The target is a nucleoid-associated protein from a Gracilibacteria bacterium: MDLSQAGKLMKLQQDAMKIKKELENTIIEAEVGGLVISVNGEMKVEKVEFETLDLIPGLSQSQKEALEKAILESVNKGVKKSQELASEKMQGVMGQMGLNIPGMS

The starting binder was an 81-residue helical minibinder: SAEVAAVINAIIRLVQDGKIESKEDLKNPEIRKILREAYKEGYKKEEGGEEAEEEEVEEFMDGQQDAFEDIAEVLVALKNQ

The two are predicted to dock like this:
Amino acid sequence: MDLSQAGKLMKLQQDAMKIKKELENTIIEAEVGGLVISVNGEMKVEKVEFETLDLIPGLSQSQKEALEKAILESVNKGVKKSQELASEKMQGVMGQMGLNIPGMS
Amino acid sequence: SAEVAAVINAIIRLVQDGKIESKEDLKNPEIRKILREAYKEGYKKEEGGEEAEEEEVEEFMDGQQDAFEDIAEVLVALKNQ
Repeated sequence: MDLSQAGKLMKLQQDAMKIKKELENTIIEAEVGGLVISVNGEMKVEKVEFETLDLIPGLSQSQKEALEKAILESVNKGVKKSQELASEKMQGVMGQMGLNIPGMS
Repeated sequence: SAEVAAVINAIIRLVQDGKIESKEDLKNPEIRKILREAYKEGYKKEEGGEEAEEEEVEEFMDGQQDAFEDIAEVLVALKNQ
């Protein structure tokens, strides 16, 4: 890699980091039934918090936090799976439409 | 997102009511119908009254099925402690 290409790669990385930071800082929060879920602009769940958890009385703080973590991890796994399914359907649609465009191989 | 929060809240209530006793209950058509309705209610709230397309709802449920089963299993274990 010559110095000109290294300079362009560095700028691309800096731009990508700035965009990533902006998306990570964009938070959409939703509350339903005392459950608060915060999602960032990269479609990642950042926080799961129960403001009220009367439905399961007797939970310790540690158990509450473990549940919040399990929800966060499980939902993010499901988001990733949904993205994979959407990608597979797009490839299938292109094949069904006969989109064997020269240069698409 | 309000859709996801609504569905998880519905799962919690179903566990507390004894209608979900294991992760296999998430495959029950009656349970799935309740969760689809919760998704639609959250979607409508988030999207200013717009109704979700049935295909979109089903794709969401299919993509999150394993996640919701895992969540339900944790909730059942906590309830039964």

The site was a largely hydrophobic surface of the target. The binder's first helix lay across target strand and loop residues, including Val32, Leu35, Ile37, Phe50 and Leu55. Its fourth helix ran along the target helix bearing Leu67, Ile71, Ser74, Val75 and Gly78. Nothing was measured at the bench; all structures and effects on binding were computed. Each trial made one change to the best design so far, the incumbent.

The first trial was A2G, and the variant's predicted affinity seemed about the same as the incumbent's. In the binder's first helix, Ala2 only grazed the target's Ala30 and Val32, and glycine did likewise. The lost methyl group had apparently contributed little, and the starting design stayed in place.

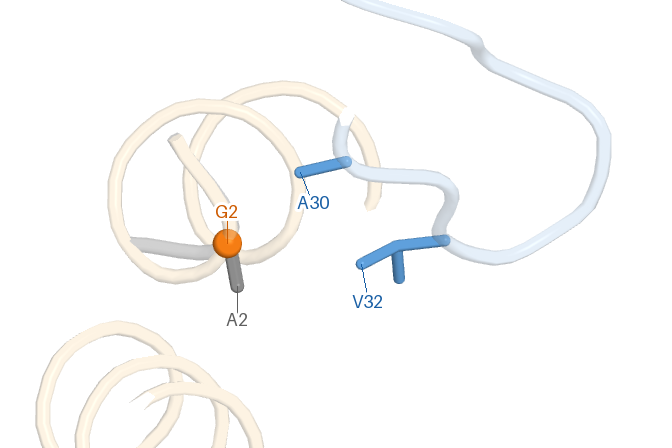
A2G beside target Ala30 and Val32, with the old side chain in gray, the new one in orange and target residues in blue. Throughout, dashed lines are the polar contacts of just the one model drawn; the text goes by what most predictions agree on, which may be fewer bonds.

With A2V at the same position, modelled affinity held steady. The larger valine made proper contact with target Ala30, but this brought no evident benefit and was not kept. Position 2 seemed tolerant of modest differences in size.

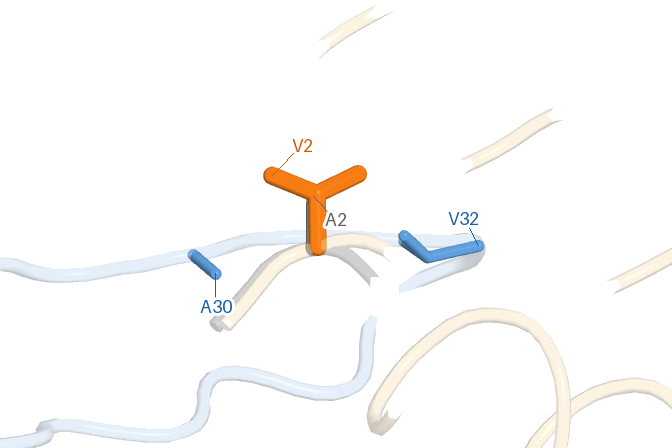
A2V with target Ala30 and Val32.

Predicted affinity following S1Y turned out lower. Ser1, at the binder's tip, had brushed target Ala30, Ile37 and Val39. Tyrosine reached Val39, Met43, Val45 and Val79 and hydrogen-bonded to the Met43 backbone, while binder Gln16 stopped resting against target Leu55. Accommodating the ring may have disturbed the far end of the helix.

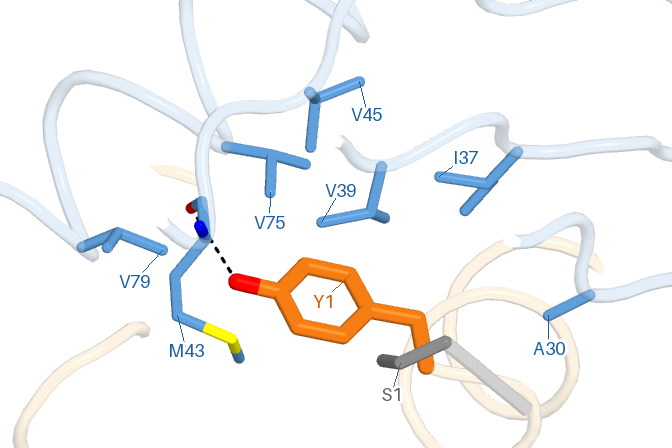
S1Y among target residues including Ala30, Ile37, Val39, Met43, Val45 and Val79.

Judged against the incumbent, the V4F variant had a looser predicted hold. Val4, in the first helix, had nestled against target Ile37 and Val75. With phenylalanine, the binder could not be placed reliably. The ring was probably too large for a space that suited a compact side chain.

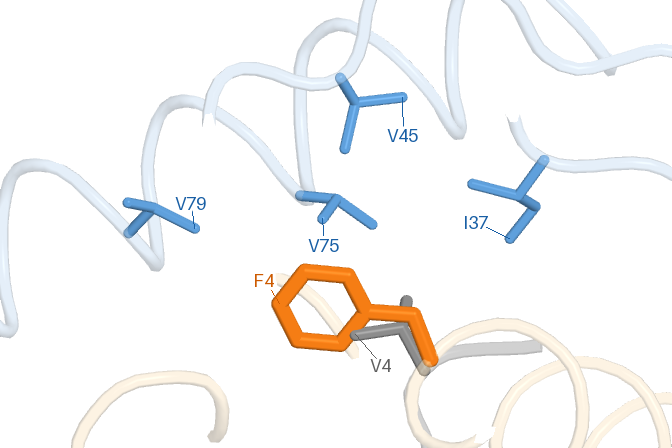
V4F with target Ile37, Val45, Val75 and Val79.

The I71V variant seemed weaker than the incumbent in the predictions. The binder's Ile71, in the fourth helix, had lain against the target's own Ile71 and Ser74. Valine, one carbon smaller, kept the former contact but lost the latter, suggesting that isoleucine's extra reach mattered.

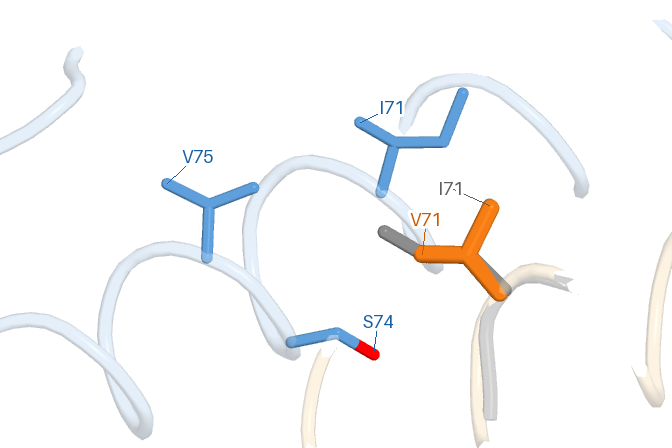
Binder change I71V facing target Ile71, Ser74 and Val75.

When the binder was modified by A67Y, computed affinity fell sharply. Ala67, a turn earlier in that helix, had sat against target Ser74, and the tyrosine variant yielded no trustworthy arrangement of the complex. The two helices likely approached too closely here to admit an aromatic ring.

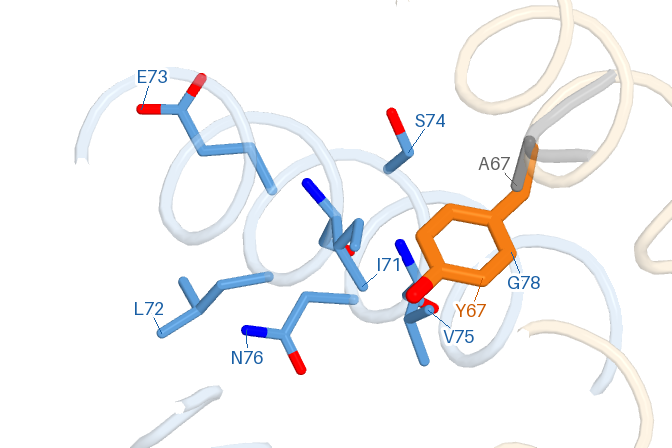
The A67Y variant laid onto the earlier design's pose, beside target residues including Ile71, Ser74, Val75 and Gly78.

Affinity following G42Q was predicted to be higher. Gly42, in the binder's third helix, had no consistent contact with the target, and glutamine only skimmed target Val32. So faint a contact hardly explains the gain. Glutamine favors a helix more than glycine does, so it may have steadied the binder's fold. This variant became the incumbent.

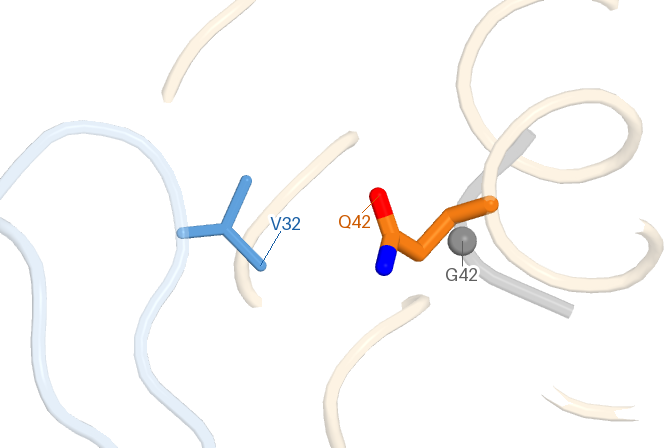
G42Q near target Val32.

Against this incumbent, S1V gave a looser modelled hold. Valine turned serine's glancing contacts with target Ala30, Ile37 and Val39 into close ones. Elsewhere, binder Val4 lost target Ile37, binder Gln64 lost its hydrogen bond to the target's Val75 backbone, and binder Asp66 lost a salt bridge to target Lys81. As with tyrosine, extra contact at the tip seemed to come at the expense of the wider fit.

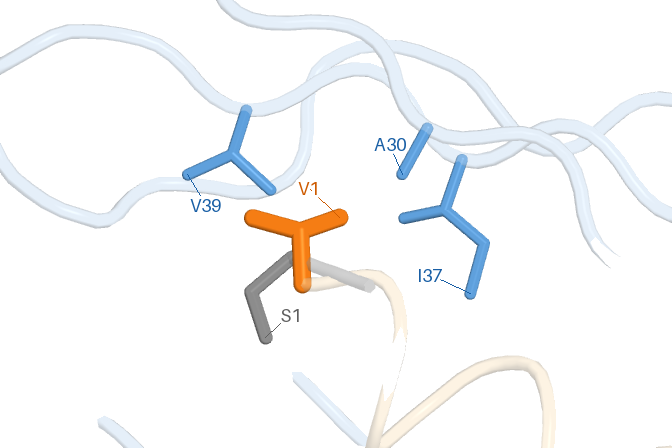
S1V with target Ala30, Ile37 and Val39.

The E59D variant's predicted affinity appeared to match the incumbent's. Glu59, in the binder's fourth helix, formed a salt bridge with target Lys89, and the shorter aspartate preserved it. A flexible lysine can plausibly meet either acid. Glutamate was retained.

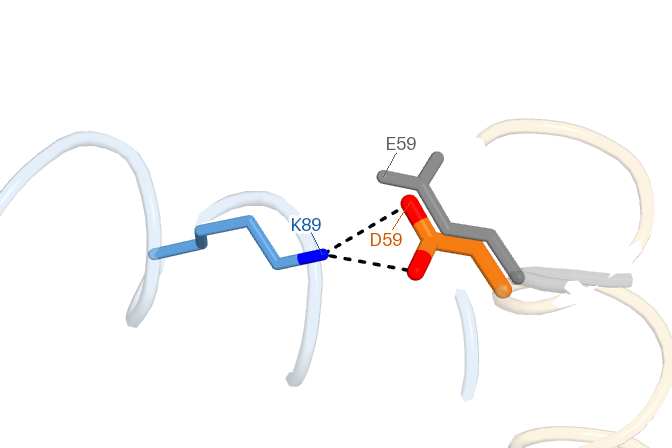
E59D opposite target Lys89.

Introducing I71F made modelled affinity drop steeply. Where isoleucine had fitted against target Ile71 and Ser74, phenylalanine left the binder without a dependable placement. Together with the valine result, this pointed to a space that a smaller side chain underfilled and a rigid ring crowded.

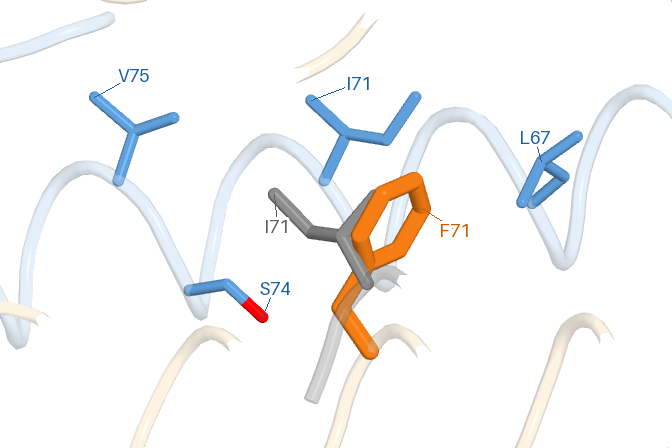
Binder change I71F with target Leu67, Ile71, Ser74 and Val75.

Computed affinity after Q64D came out much lower. Gln64, in the fourth helix, had lain over target Gly78 and hydrogen-bonded to the backbone of target Val75. The aspartate variant's position on the target was uncertain. Aspartate is shorter and cannot donate that bond, and burying its charge against the target helix would probably be costly.

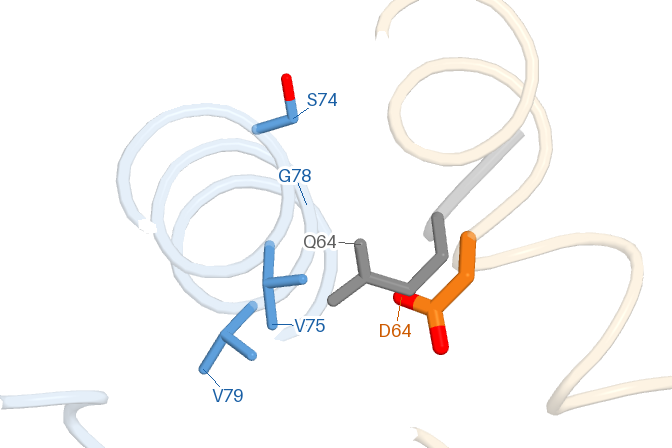
Q64D with target Ser74, Val75, Gly78 and Val79.

Compared with the incumbent, G63T had a firmer predicted hold. Gly63, in the fourth helix, had scarcely reached target Gly78, Lys81 and Ser82. Threonine settled against Lys81 and Ser82, and binder Glu59 gained contact with target Leu85. A small side chain with both a methyl and a hydroxyl group plausibly filled a gap on this partly polar surface. The change was carried forward alongside G42Q.

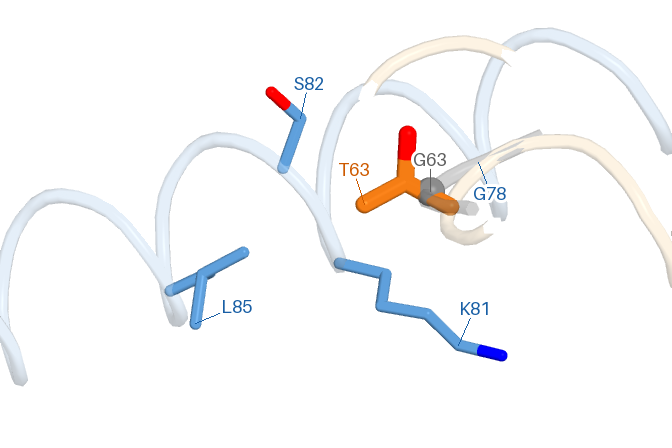
G63T with target Gly78, Lys81, Ser82 and Leu85.

The V4P variant's modelled affinity appeared far below the incumbent's. Proline lost valine's contact with target Val75 and only grazed Ile37, while binder Ala6 and Asn9 came to rest on target Val32. Proline lacks a backbone amide hydrogen and may have reshaped the start of the helix. Neither it nor phenylalanine reproduced valine's fit.

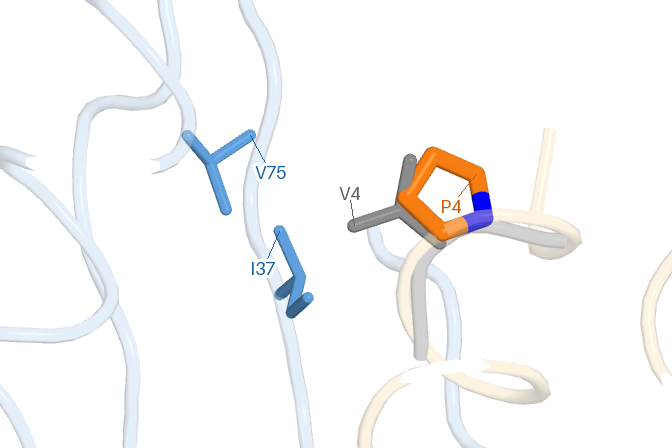
V4P with target Ile37 and Val75.

With L78K, predicted affinity fell a long way. Leu78, late in the fourth helix, had touched target Leu59, Gln63 and Leu67. Lysine kept Leu59 and Gln63 and hydrogen-bonded to the latter, but lost Leu67. Farther away, binder Ala6 and Asn9 gained contacts with target Val32 and Gly33, while binder Val4, Gln16 and Thr63 lost theirs with target Ile37, Leu55 and Ser82, respectively. A charge beside the target's leucines likely cost more than the hydrogen bond repaid.

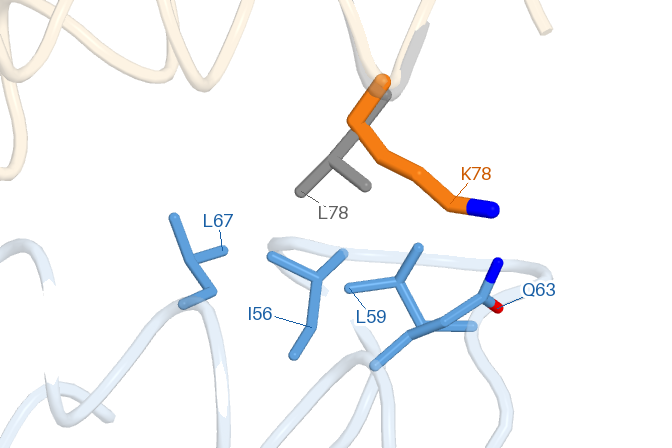
L78K with target Ile56, Leu59, Gln63 and Leu67.

Modelled affinity following E59Y turned out essentially unchanged. Tyrosine gave up the salt bridge to target Lys89 but kept contact with Leu85, leaned on Ser82, and hydrogen-bonded to that serine's side chain and backbone. Binder Asp66 also lost its salt bridge to target Lys81. Gains and losses may have balanced, so a charge at position 59 seemed optional. The incumbent stayed.

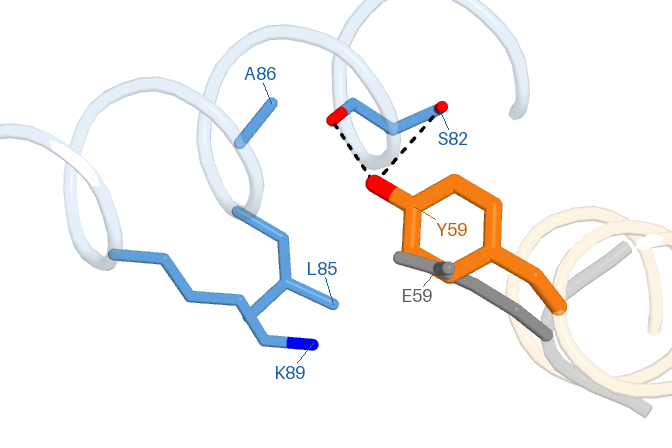
E59Y with target Ser82, Leu85, Ala86 and Lys89.

Set beside the incumbent, L75I had a predicted hold neither firmer nor looser. In the fourth helix, isoleucine met target Leu67 just as leucine had. Binder Ile12 and Gln42 gained contacts with target Ile56 and Val32, respectively, without evident benefit. Either hydrophobic isomer seemed to serve, and leucine remained.

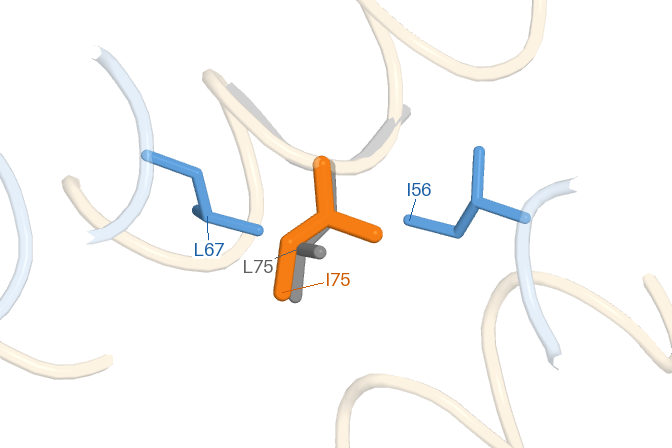
L75I with target Ile56 and Leu67.

The N9V variant's computed affinity seemed higher than the incumbent's. Asn9, in the first helix, had hydrogen-bonded to the backbone of target Val32. Valine instead tucked against target Val32, Leu35 and Leu55, and binder Asp70 gained a salt bridge to target Lys77. Binder Val4 and Gln16 lost their close fit against target Ile37 and Leu55, and binder Gln64 lost its bond to the target's Val75 backbone. Matching a hydrophobic side chain to a hydrophobic patch apparently outweighed these losses, and N9V joined G42Q and G63T in the incumbent.

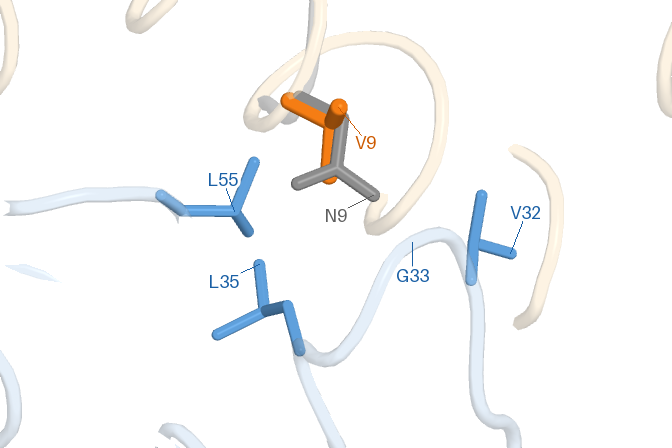
N9V with target Val32, Gly33, Leu35 and Leu55.

After the binder was altered by Q16A, predicted affinity held level. Gln16, farther along the first helix, had hydrogen-bonded to the backbone of target Leu55, whereas alanine made no lasting contact. Binder Glu59 lost target Leu85, and binder Asp70 lost its bridge to target Lys77. These peripheral interactions seemed to add little, perhaps because water competes for exposed polar groups. The change was not adopted.

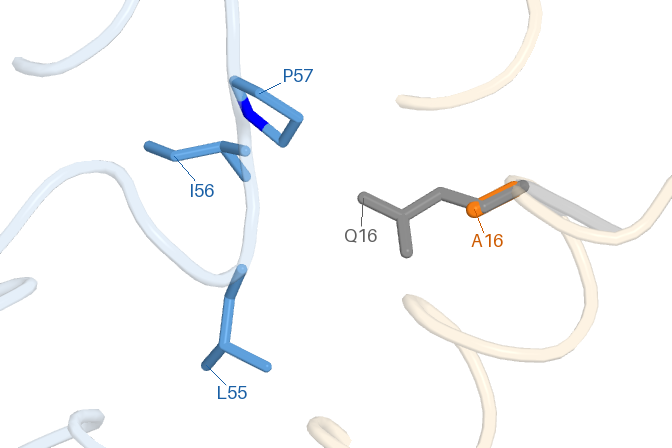
Q16A beside target Leu55, Ile56 and Pro57.

Computed affinity following F60Y was about the same. Neither side chain at this fourth-helix position engaged the target consistently. Nearby, binder Thr63 gained side-chain contact and a backbone hydrogen bond with target Lys81, binder Gln64 bonded to target Ser82, and binder Glu59 lost target Leu85. These shifts brought no apparent advantage, and phenylalanine stayed.

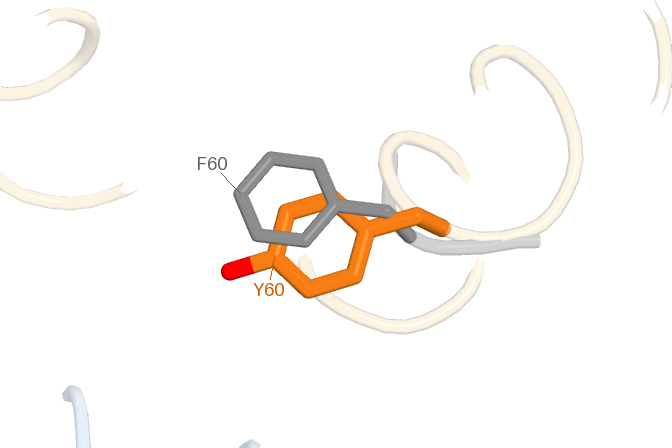
F60Y, with no target residue close enough to be drawn.

The best design overall carried N9V+G42Q+G63T. It was predicted to bind far better than the starting design, with a confidently modelled interface: SAEVAAVIVAIIRLVQDGKIESKEDLKNPEIRKILREAYKEQYKKEEGGEEAEEEEVEEFMDTQQDAFEDIAEVLVALKNQ

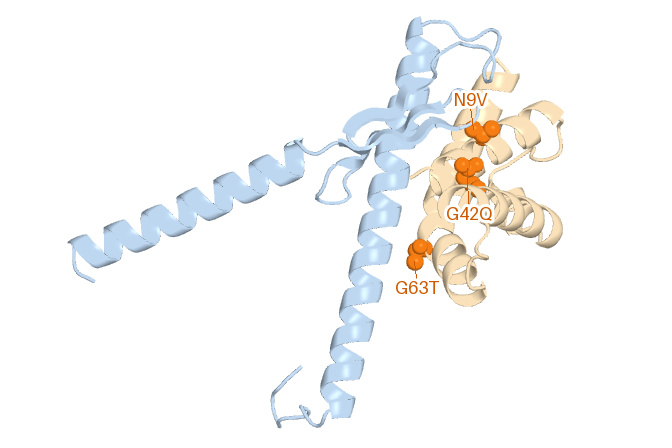
The whole final complex, with the target in pale blue, the binder in pale orange and the side chains that differ from the start as orange spheres.

For this target, the predictions favored two binder helices presenting closely fitted aliphatic side chains. On the first, Val4 met target Val75 and Val9 covered target Val32, Leu35 and Leu55, while the untested Ala5, Ile8 and Ile12 extended the hydrophobic face. On the fourth, the models preferred isoleucine at 71 against target Ile71 and Ser74, accepted leucine or isoleucine at 75 against target Leu67, and favored leucine over lysine at 78. Where that helix ran close to the target's, they favored a small alanine at 67, a neutral glutamine at 64 over target Gly78, and threonine at 63 beside target Ser82. Glutamine was preferred to glycine at 42, possibly for the sake of the binder's fold.

Binder positions 2, 16, 59 and 60 tolerated the replacements tried. The predictions argued against aromatic rings at 4, 67 and 71, proline at 4, shortening Ile71, aspartate at 64, lysine at 78, and larger side chains at the binder's tip. Added contacts or hydrogen bonds alone did not assure a predicted gain; the size and polarity of a side chain had to suit the patch it faced.